Design review of a minibinder against the bacterial addiction module toxin RelE

The target is RelE, with the sequence: MWTVKILDDAVEAEIRALPEDLRARLGRAIDLIETEGLDRLPRDLVRHLEGKLWELRIQARSGISRAIYVTANRKLVIVVRVFVKKTQKTPTKELAIARRRAKDIE

The starting binder has the sequence: MRELLDESEKRYNEAVKKYGSGEELSPEAKHKIREAASDIIEIAHLLAAKNDKAADIFWELIDVAAINAERAFELIDELRKILEEVE

Co-folded model of the target and the binder:
């Protein structure tokens, strides 16, 4: 079975700061990964960013959020950054934050 | 990981022999074949960390595993080559 972990309190705070509809959809995406794994994800839900970094693309009426994650070992997903996207491109600073947070994850 | 890939390809091959391959398959047969491919798809996701082509393989395997077994086996061969490069 797959396990999704939230890296730390900072990422938990980022999730709590999401609008309720985006937070609910992120929760459903996490549940989907834990129950079905990566092979059942809708094509538009997930994107590879670089190296270990992947991104969940969450849309709802309030807007768009992104959850950047890594897979640490078999069947373990760790969410390392969550933010509300105001533009279509993932900002370079968000990638830098995620890269830094993911640096010690093997 | 090589052992997992070999075992996973064996399970996938067995599912294809049992259920076939193609868009005409029942939803249930397609589900069983995709289930058999799931560990291979996971390996592609993991190898994307080392080689971006594995991310492309990940997406294509999801698309073709139940409907085009010949293409899926080609992708598994490419994935095996990537695995050899990183090991």
């Amino acid at each position: 079975m797959w396990t999704v972990k939230i890296l730390d309190d900072a990422v938990e705070a980022e999730i709590r700061a999401l609008p309720e509809d985006l937070r609910a959809r992120l929760g459903r995406a996490i549940d989907l990964i834990e129950t079905e794994g990566l092979d059942r994800l809708p094509r538009d839900l997930v994107r590879h960013l670089e190296g270990k970094l992947w991104e969940l693309r969450i849309q709802a009426r309030s807007g768009i959020s992104r959850a950047i994650y890594v897979t640490a070992n078999r069947k373990l997903v760790i969410v390392v950054r969550v933010f509300v996207k105001k533009t279509q491109k993932t900002p370079t600073k968000e990638l830098a934050i995620a890269r830094r947070r993911a640096k010690d994850i093997e | 990981m090589r052992e997992l890939l070999d075992e996973s390809e064996k399970r996938y091959n067995e599912a294809v022999k049992k259920y076939g391959s193609g868009e005409e398959l029942s939803p249930e047969a397609k589900h069983k074949i995709r289930e058999a491919a799931s560990d291979i798809i996971e390996i592609a996701h993991l190898l994307a960390a080392k080689n971006d082509k594995a991310a492309d393989i990940f997406w294509e395997l999801i698309d073709v595993a139940a409907i085009n077994a010949e293409r899926a086996f080609e992708l598994i061969d490419e994935l095996r080559k990537i695995l050899e490069e990183v090991e």

All structures and effects described here come from computational prediction rather than measurement, and real binding may differ.

Following the introduction of lysine in place of Glu42, in its second helix, the binder is predicted to bind more weakly. The replacement reverses a charge, but neither this variant nor the starting design docks reliably, so no particular contact can be blamed.

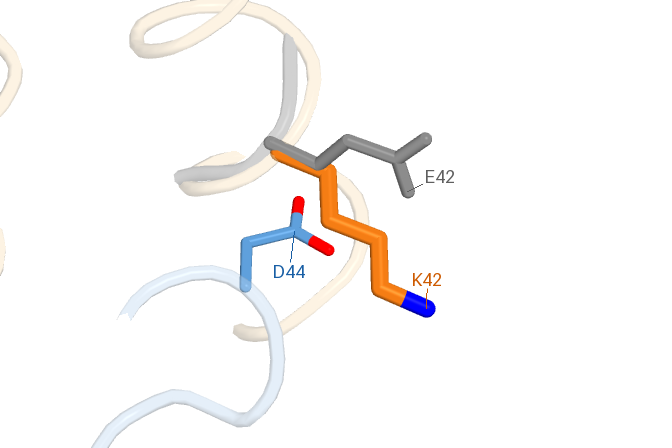
Lysine in place of binder Glu42 near target Asp44, with the old binder laid onto the new pose, the old side chain gray, the new one orange and the target blue. In every panel, a dashed line is a polar contact in that particular model; some don't hold up in repeat predictions, and the text doesn't count them.

Here's my read on tyrosine in place of binder Glu42: probably a loss in predicted affinity. The pose is again uncertain. Both replacements remove a negative charge, which suggests that an acid is useful here.

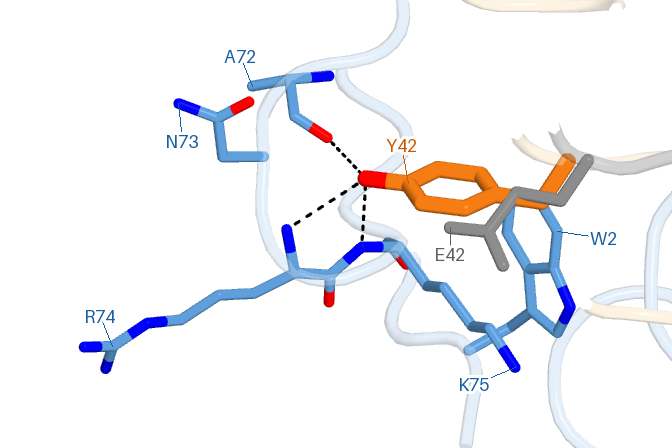
Tyrosine in place of binder Glu42, with target Trp2, Asn73, Arg74 and Lys75.

With aspartate in place of Trp59, in the binder's third helix, predicted binding falls. A large aromatic surface gives way to a small charged group, though without a dependable pose the cause stays open.

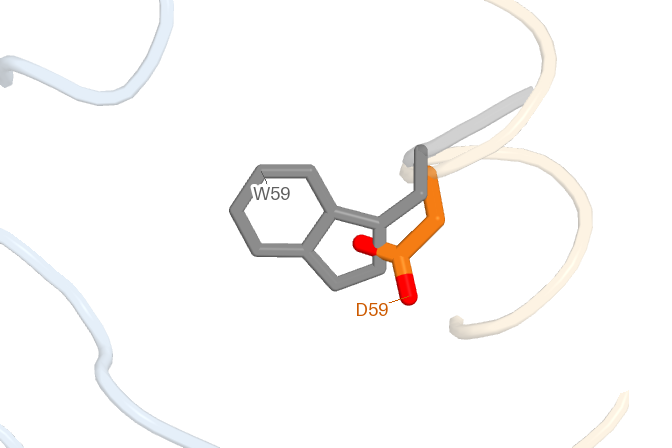
Aspartate in place of binder Trp59, with the old binder laid onto the new pose and no target residue close enough to draw.

Honestly, the variant with histidine in place of Leu46, in the binder's second helix, looks like a wash in the predictions. One fairly bulky side chain replaces another, docking stays unresolved, and the starting design remains the current lead.

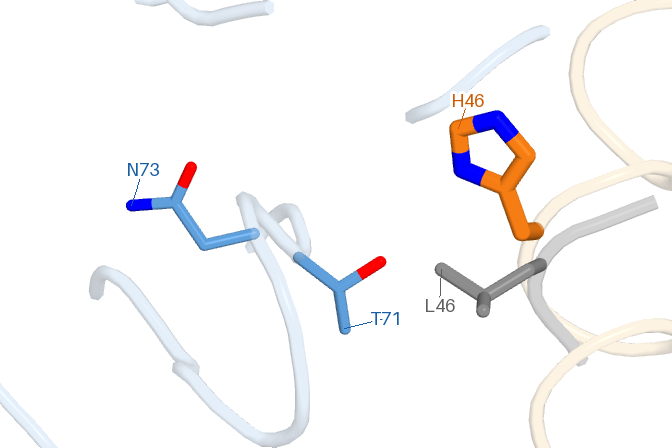
Histidine in place of binder Leu46, with target Thr71 and Asn73.

Following a change to glycine in place of its own Asp39, the binder is expected to hold the target more weakly. Glycine removes a charge and could loosen the second helix, but there is no trustworthy pose to separate these explanations.

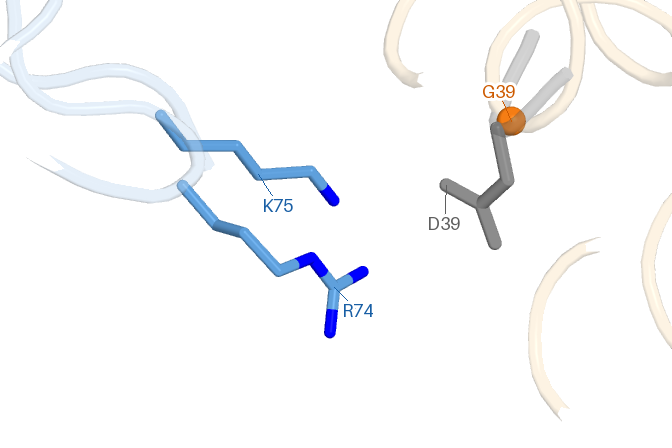
Glycine in place of binder Asp39, with target Arg74 and Lys75.

My read on serine in place of binder Ala49 is a probable loss in computed affinity. Serine is more polar and less favorable in a helix than alanine. With the binder's placement still unsettled, contacts offer no explanation.

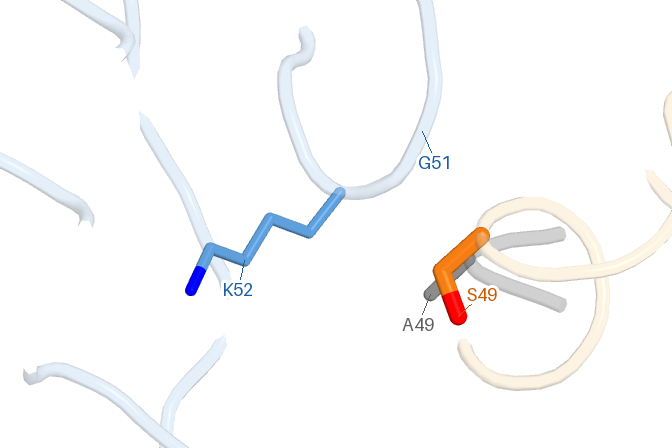
Serine in place of binder Ala49, with target Gly51 and Lys52.

With glutamate in place of binder His45, modelled binding drops. The second helix trades a ring for a flexible acid, and neither version docks clearly enough to show why that matters.

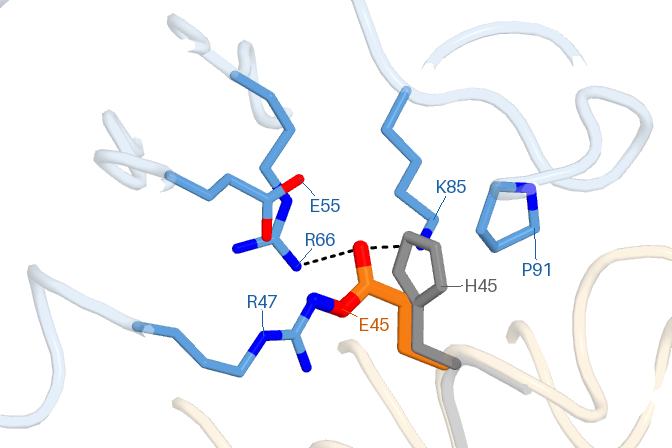
Glutamate in place of binder His45, with the old binder laid onto the new pose near target Arg47, Glu55, Arg66 and Lys85.

The variant with lysine in place of Leu4, in the binder's first helix, looks like a step backward in predicted binding. Losing a hydrophobic side chain may be the cost, although the uncertain pose cannot confirm it.

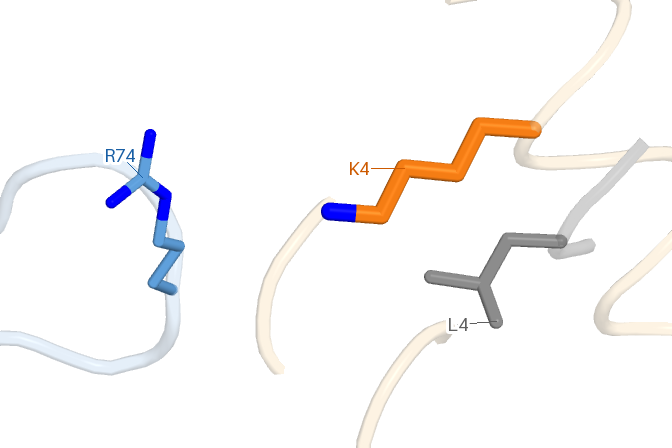
Lysine in place of binder Leu4, with target Arg74.

Following a switch to alanine in place of Leu46, the binder is predicted to bind more strongly, and this variant becomes the current lead. It now adopts a well-defined pose, yet Ala46 makes no lasting contact with the target. Since histidine here makes little difference, the likely benefit is smaller size, which may let the second helix settle against RelE.

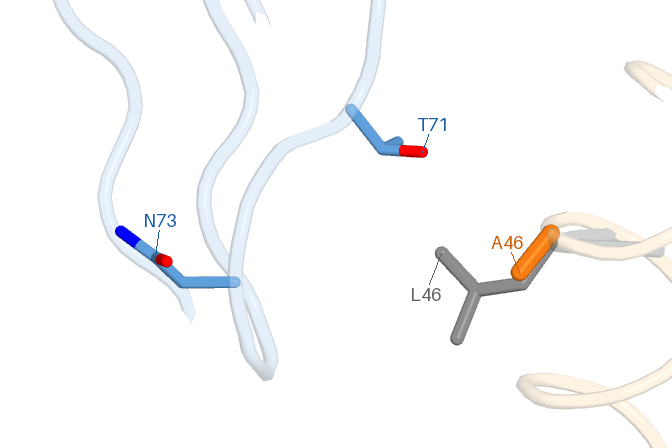
Alanine in place of binder Leu46, with target Thr71 and Asn73.

Here's my read on tryptophan in place of binder His45: probably a large loss in predicted affinity. In the current lead, the histidine nestles among target Leu38, Trp54, Tyr69 and Thr71 and forms a hydrogen bond with Tyr69. With tryptophan the defined pose disappears, plausibly because the double ring is too big for this site.

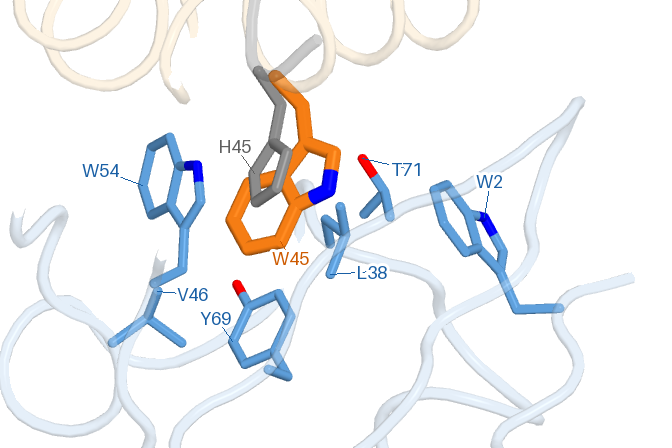
Tryptophan in place of binder His45, laid onto the earlier pose among target Leu38, Trp54, Tyr69 and Thr71.

With leucine in place of Ile62, in the binder's third helix, expected binding falls. Isoleucine rests against target Asp39, whereas the leucine variant cannot be placed reliably. The two side chains are the same size, so the position of the branch appears to matter.

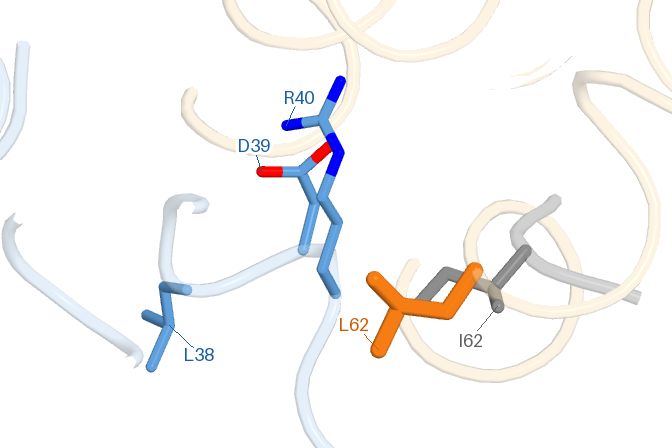
Leucine in place of binder Ile62, with target Leu38, Asp39 and Arg40.

Honestly, glycine in place of binder Ala48 looks like a big step backward in the predictions. The alanine methyl group lies against target His48 and Trp54, and without it the docking becomes uncertain. Glycine probably leaves a gap beside those rings and may also weaken the helix.

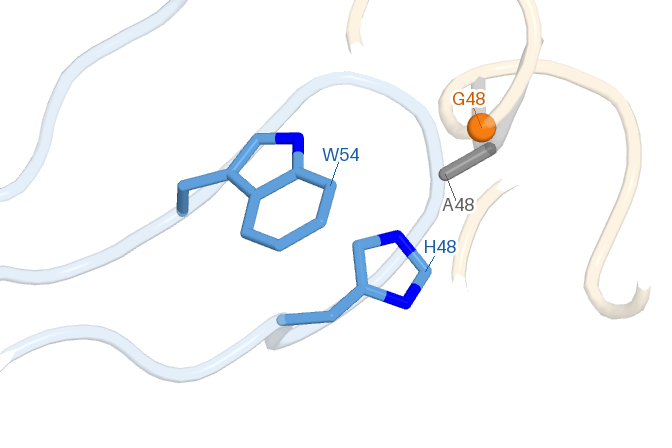
Glycine in place of binder Ala48, with target His48 and Trp54.

Following a change to tyrosine in place of His45, the binder is predicted to bind far more weakly. The histidine's close packing and hydrogen bond to target Tyr69 give way to an unresolved pose. Both larger rings fare badly, suggesting that this site depends on the size and bonding geometry of histidine.

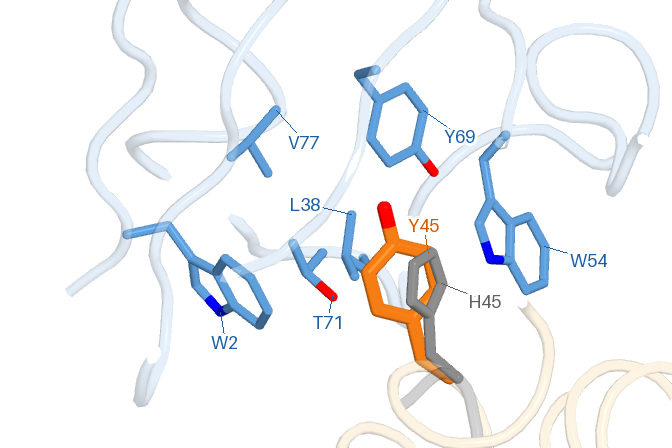
Tyrosine in place of binder His45, laid onto the earlier pose among target Leu38, Trp54, Tyr69 and Thr71.

My read on tyrosine in place of Phe58, in the binder's third helix, is probably a large gain in computed affinity. Phenylalanine touches target Leu38 and Trp54, while tyrosine keeps Trp54 and exchanges Leu38 for target Asp39. Binder Arg34 also gains a salt bridge to that aspartate, a hydrogen bond to its backbone and contact with target Arg40. The hydroxyl may suit this polar edge of the site, and some of the benefit may come through Arg34. This variant, which retains Ala46, becomes the current lead.

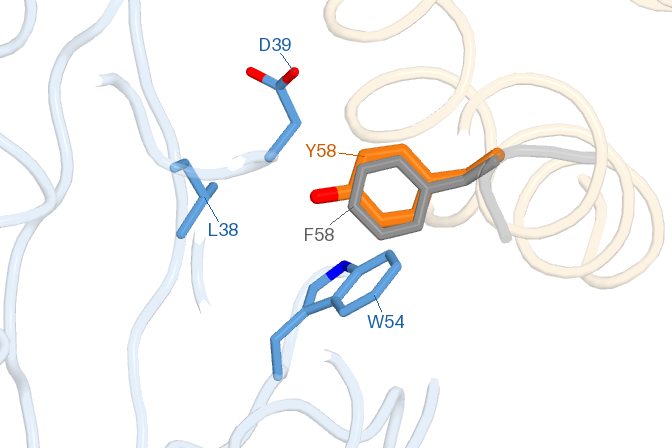
Tyrosine in place of binder Phe58, with target Leu38, Asp39 and Trp54.

With aspartate in place of binder Leu4, predicted binding falls sharply. Leucine leans on target Arg74, but aspartate finds no steady partner despite its complementary charge. Binder Asp39 and Glu42 both lose their salt bridges to Arg74, and Glu42 also stops packing against it. A new hydrogen bond from binder His45 to target Thr71 does not compensate. Since lysine also does worse here, leucine's nonpolar surface may help position the arginine for those acids.

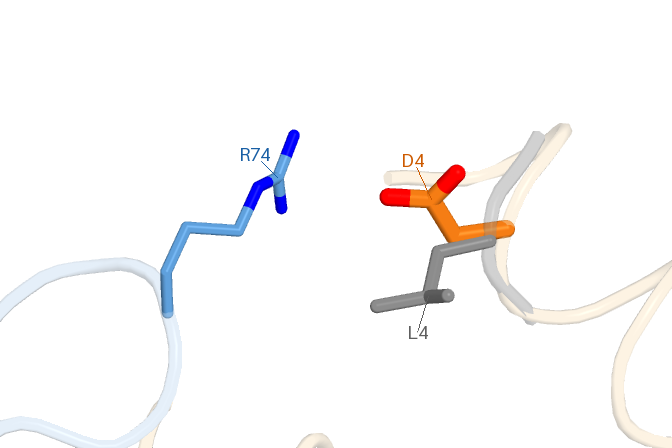
Aspartate in place of binder Leu4, with target Arg74.

Frankly, tyrosine in place of Arg34, in the binder's second helix, looks like a major setback for modelled binding. Arginine sits near the like charge of target Arg40, but it also packs against that residue and grips both the side chain and backbone of target Asp39. Tyrosine cannot form the salt bridge, and the variant has no clear pose. The attraction apparently outweighs any repulsion.

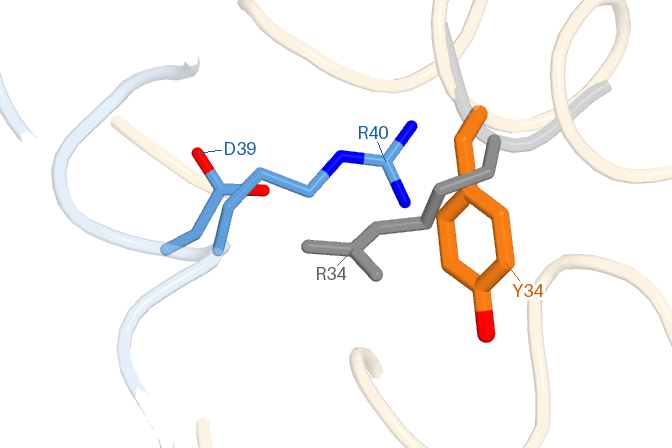
Tyrosine in place of binder Arg34, laid onto the earlier pose beside target Asp39 and Arg40.

Following a switch to phenylalanine in place of Trp59, the binder is expected to bind more strongly, making this variant the current lead. A backbone hydrogen bond with target Arg43 is lost, but the ring still meets target Arg43 and Val46 and now reaches Trp54. Binder Asp63 also comes to rest against Arg43. The smaller ring seems to fit better, while the earlier aspartate result suggests that shrinking the side chain is not enough by itself.

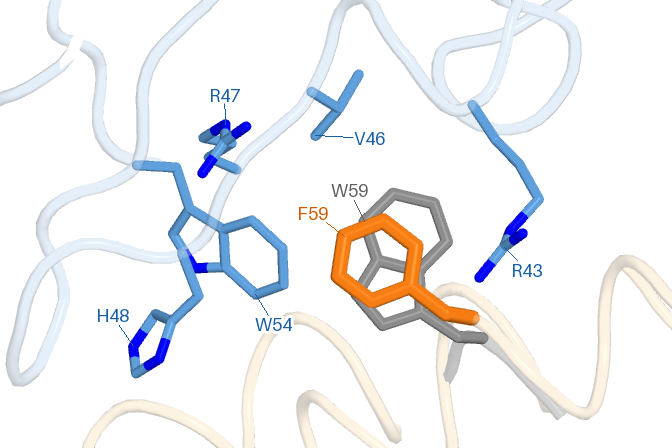
Phenylalanine in place of binder Trp59, with target Arg43, Val46 and Trp54.

The best design overall carries Ala46, Tyr58 and Phe59, and is predicted to bind far better than the start, with a well-defined interface. Its sequence is: MRELLDESEKRYNEAVKKYGSGEELSPEAKHKIREAASDIIEIAHALAAKNDKAADIYFELIDVAAINAERAFELIDELRKILEEVE

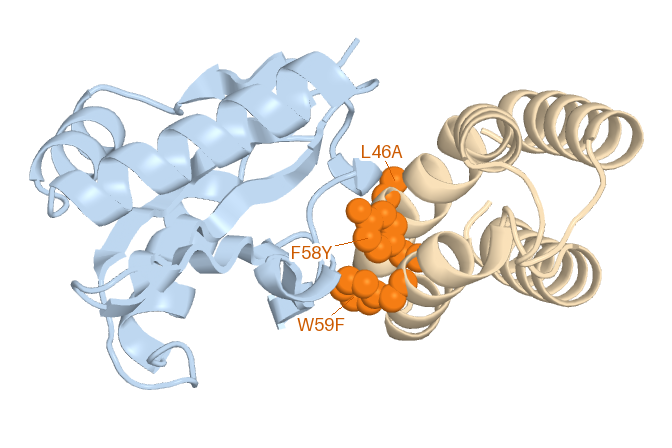
The whole final complex, with the target pale blue, the binder pale orange and the side chains that differ from the start as orange spheres.

The predictions favor a binder whose second and third helices fit closely around target Trp54. On the binder, that means histidine at 45 to bond with target Tyr69, alanine at 48 against the target's rings, tyrosine at 58 and phenylalanine at 59. Alanine is preferred at 46, apparently to leave room, and at 49, which touches target Lys52. Isoleucine at 62 fits against target Asp39 and Arg43.

Around this center, the predictions favor complementary charges. Binder Arg34 pairs with target Asp39, binder Asp39 with target Arg74 and Lys75, and binder Glu42 with the same Arg74, which the hydrophobic Leu4 of the binder also touches. Binder His31 and Asp63 engage target Arg40 and Arg43 respectively, though no variant tests them. The binder replacements to avoid, on these predictions, are larger rings or an acid at 45, bulk at 46, glycine at 48, serine at 49, aspartate at 59, leucine at 62, a charge at 4, and removal of the charges at 34, 39 and 42.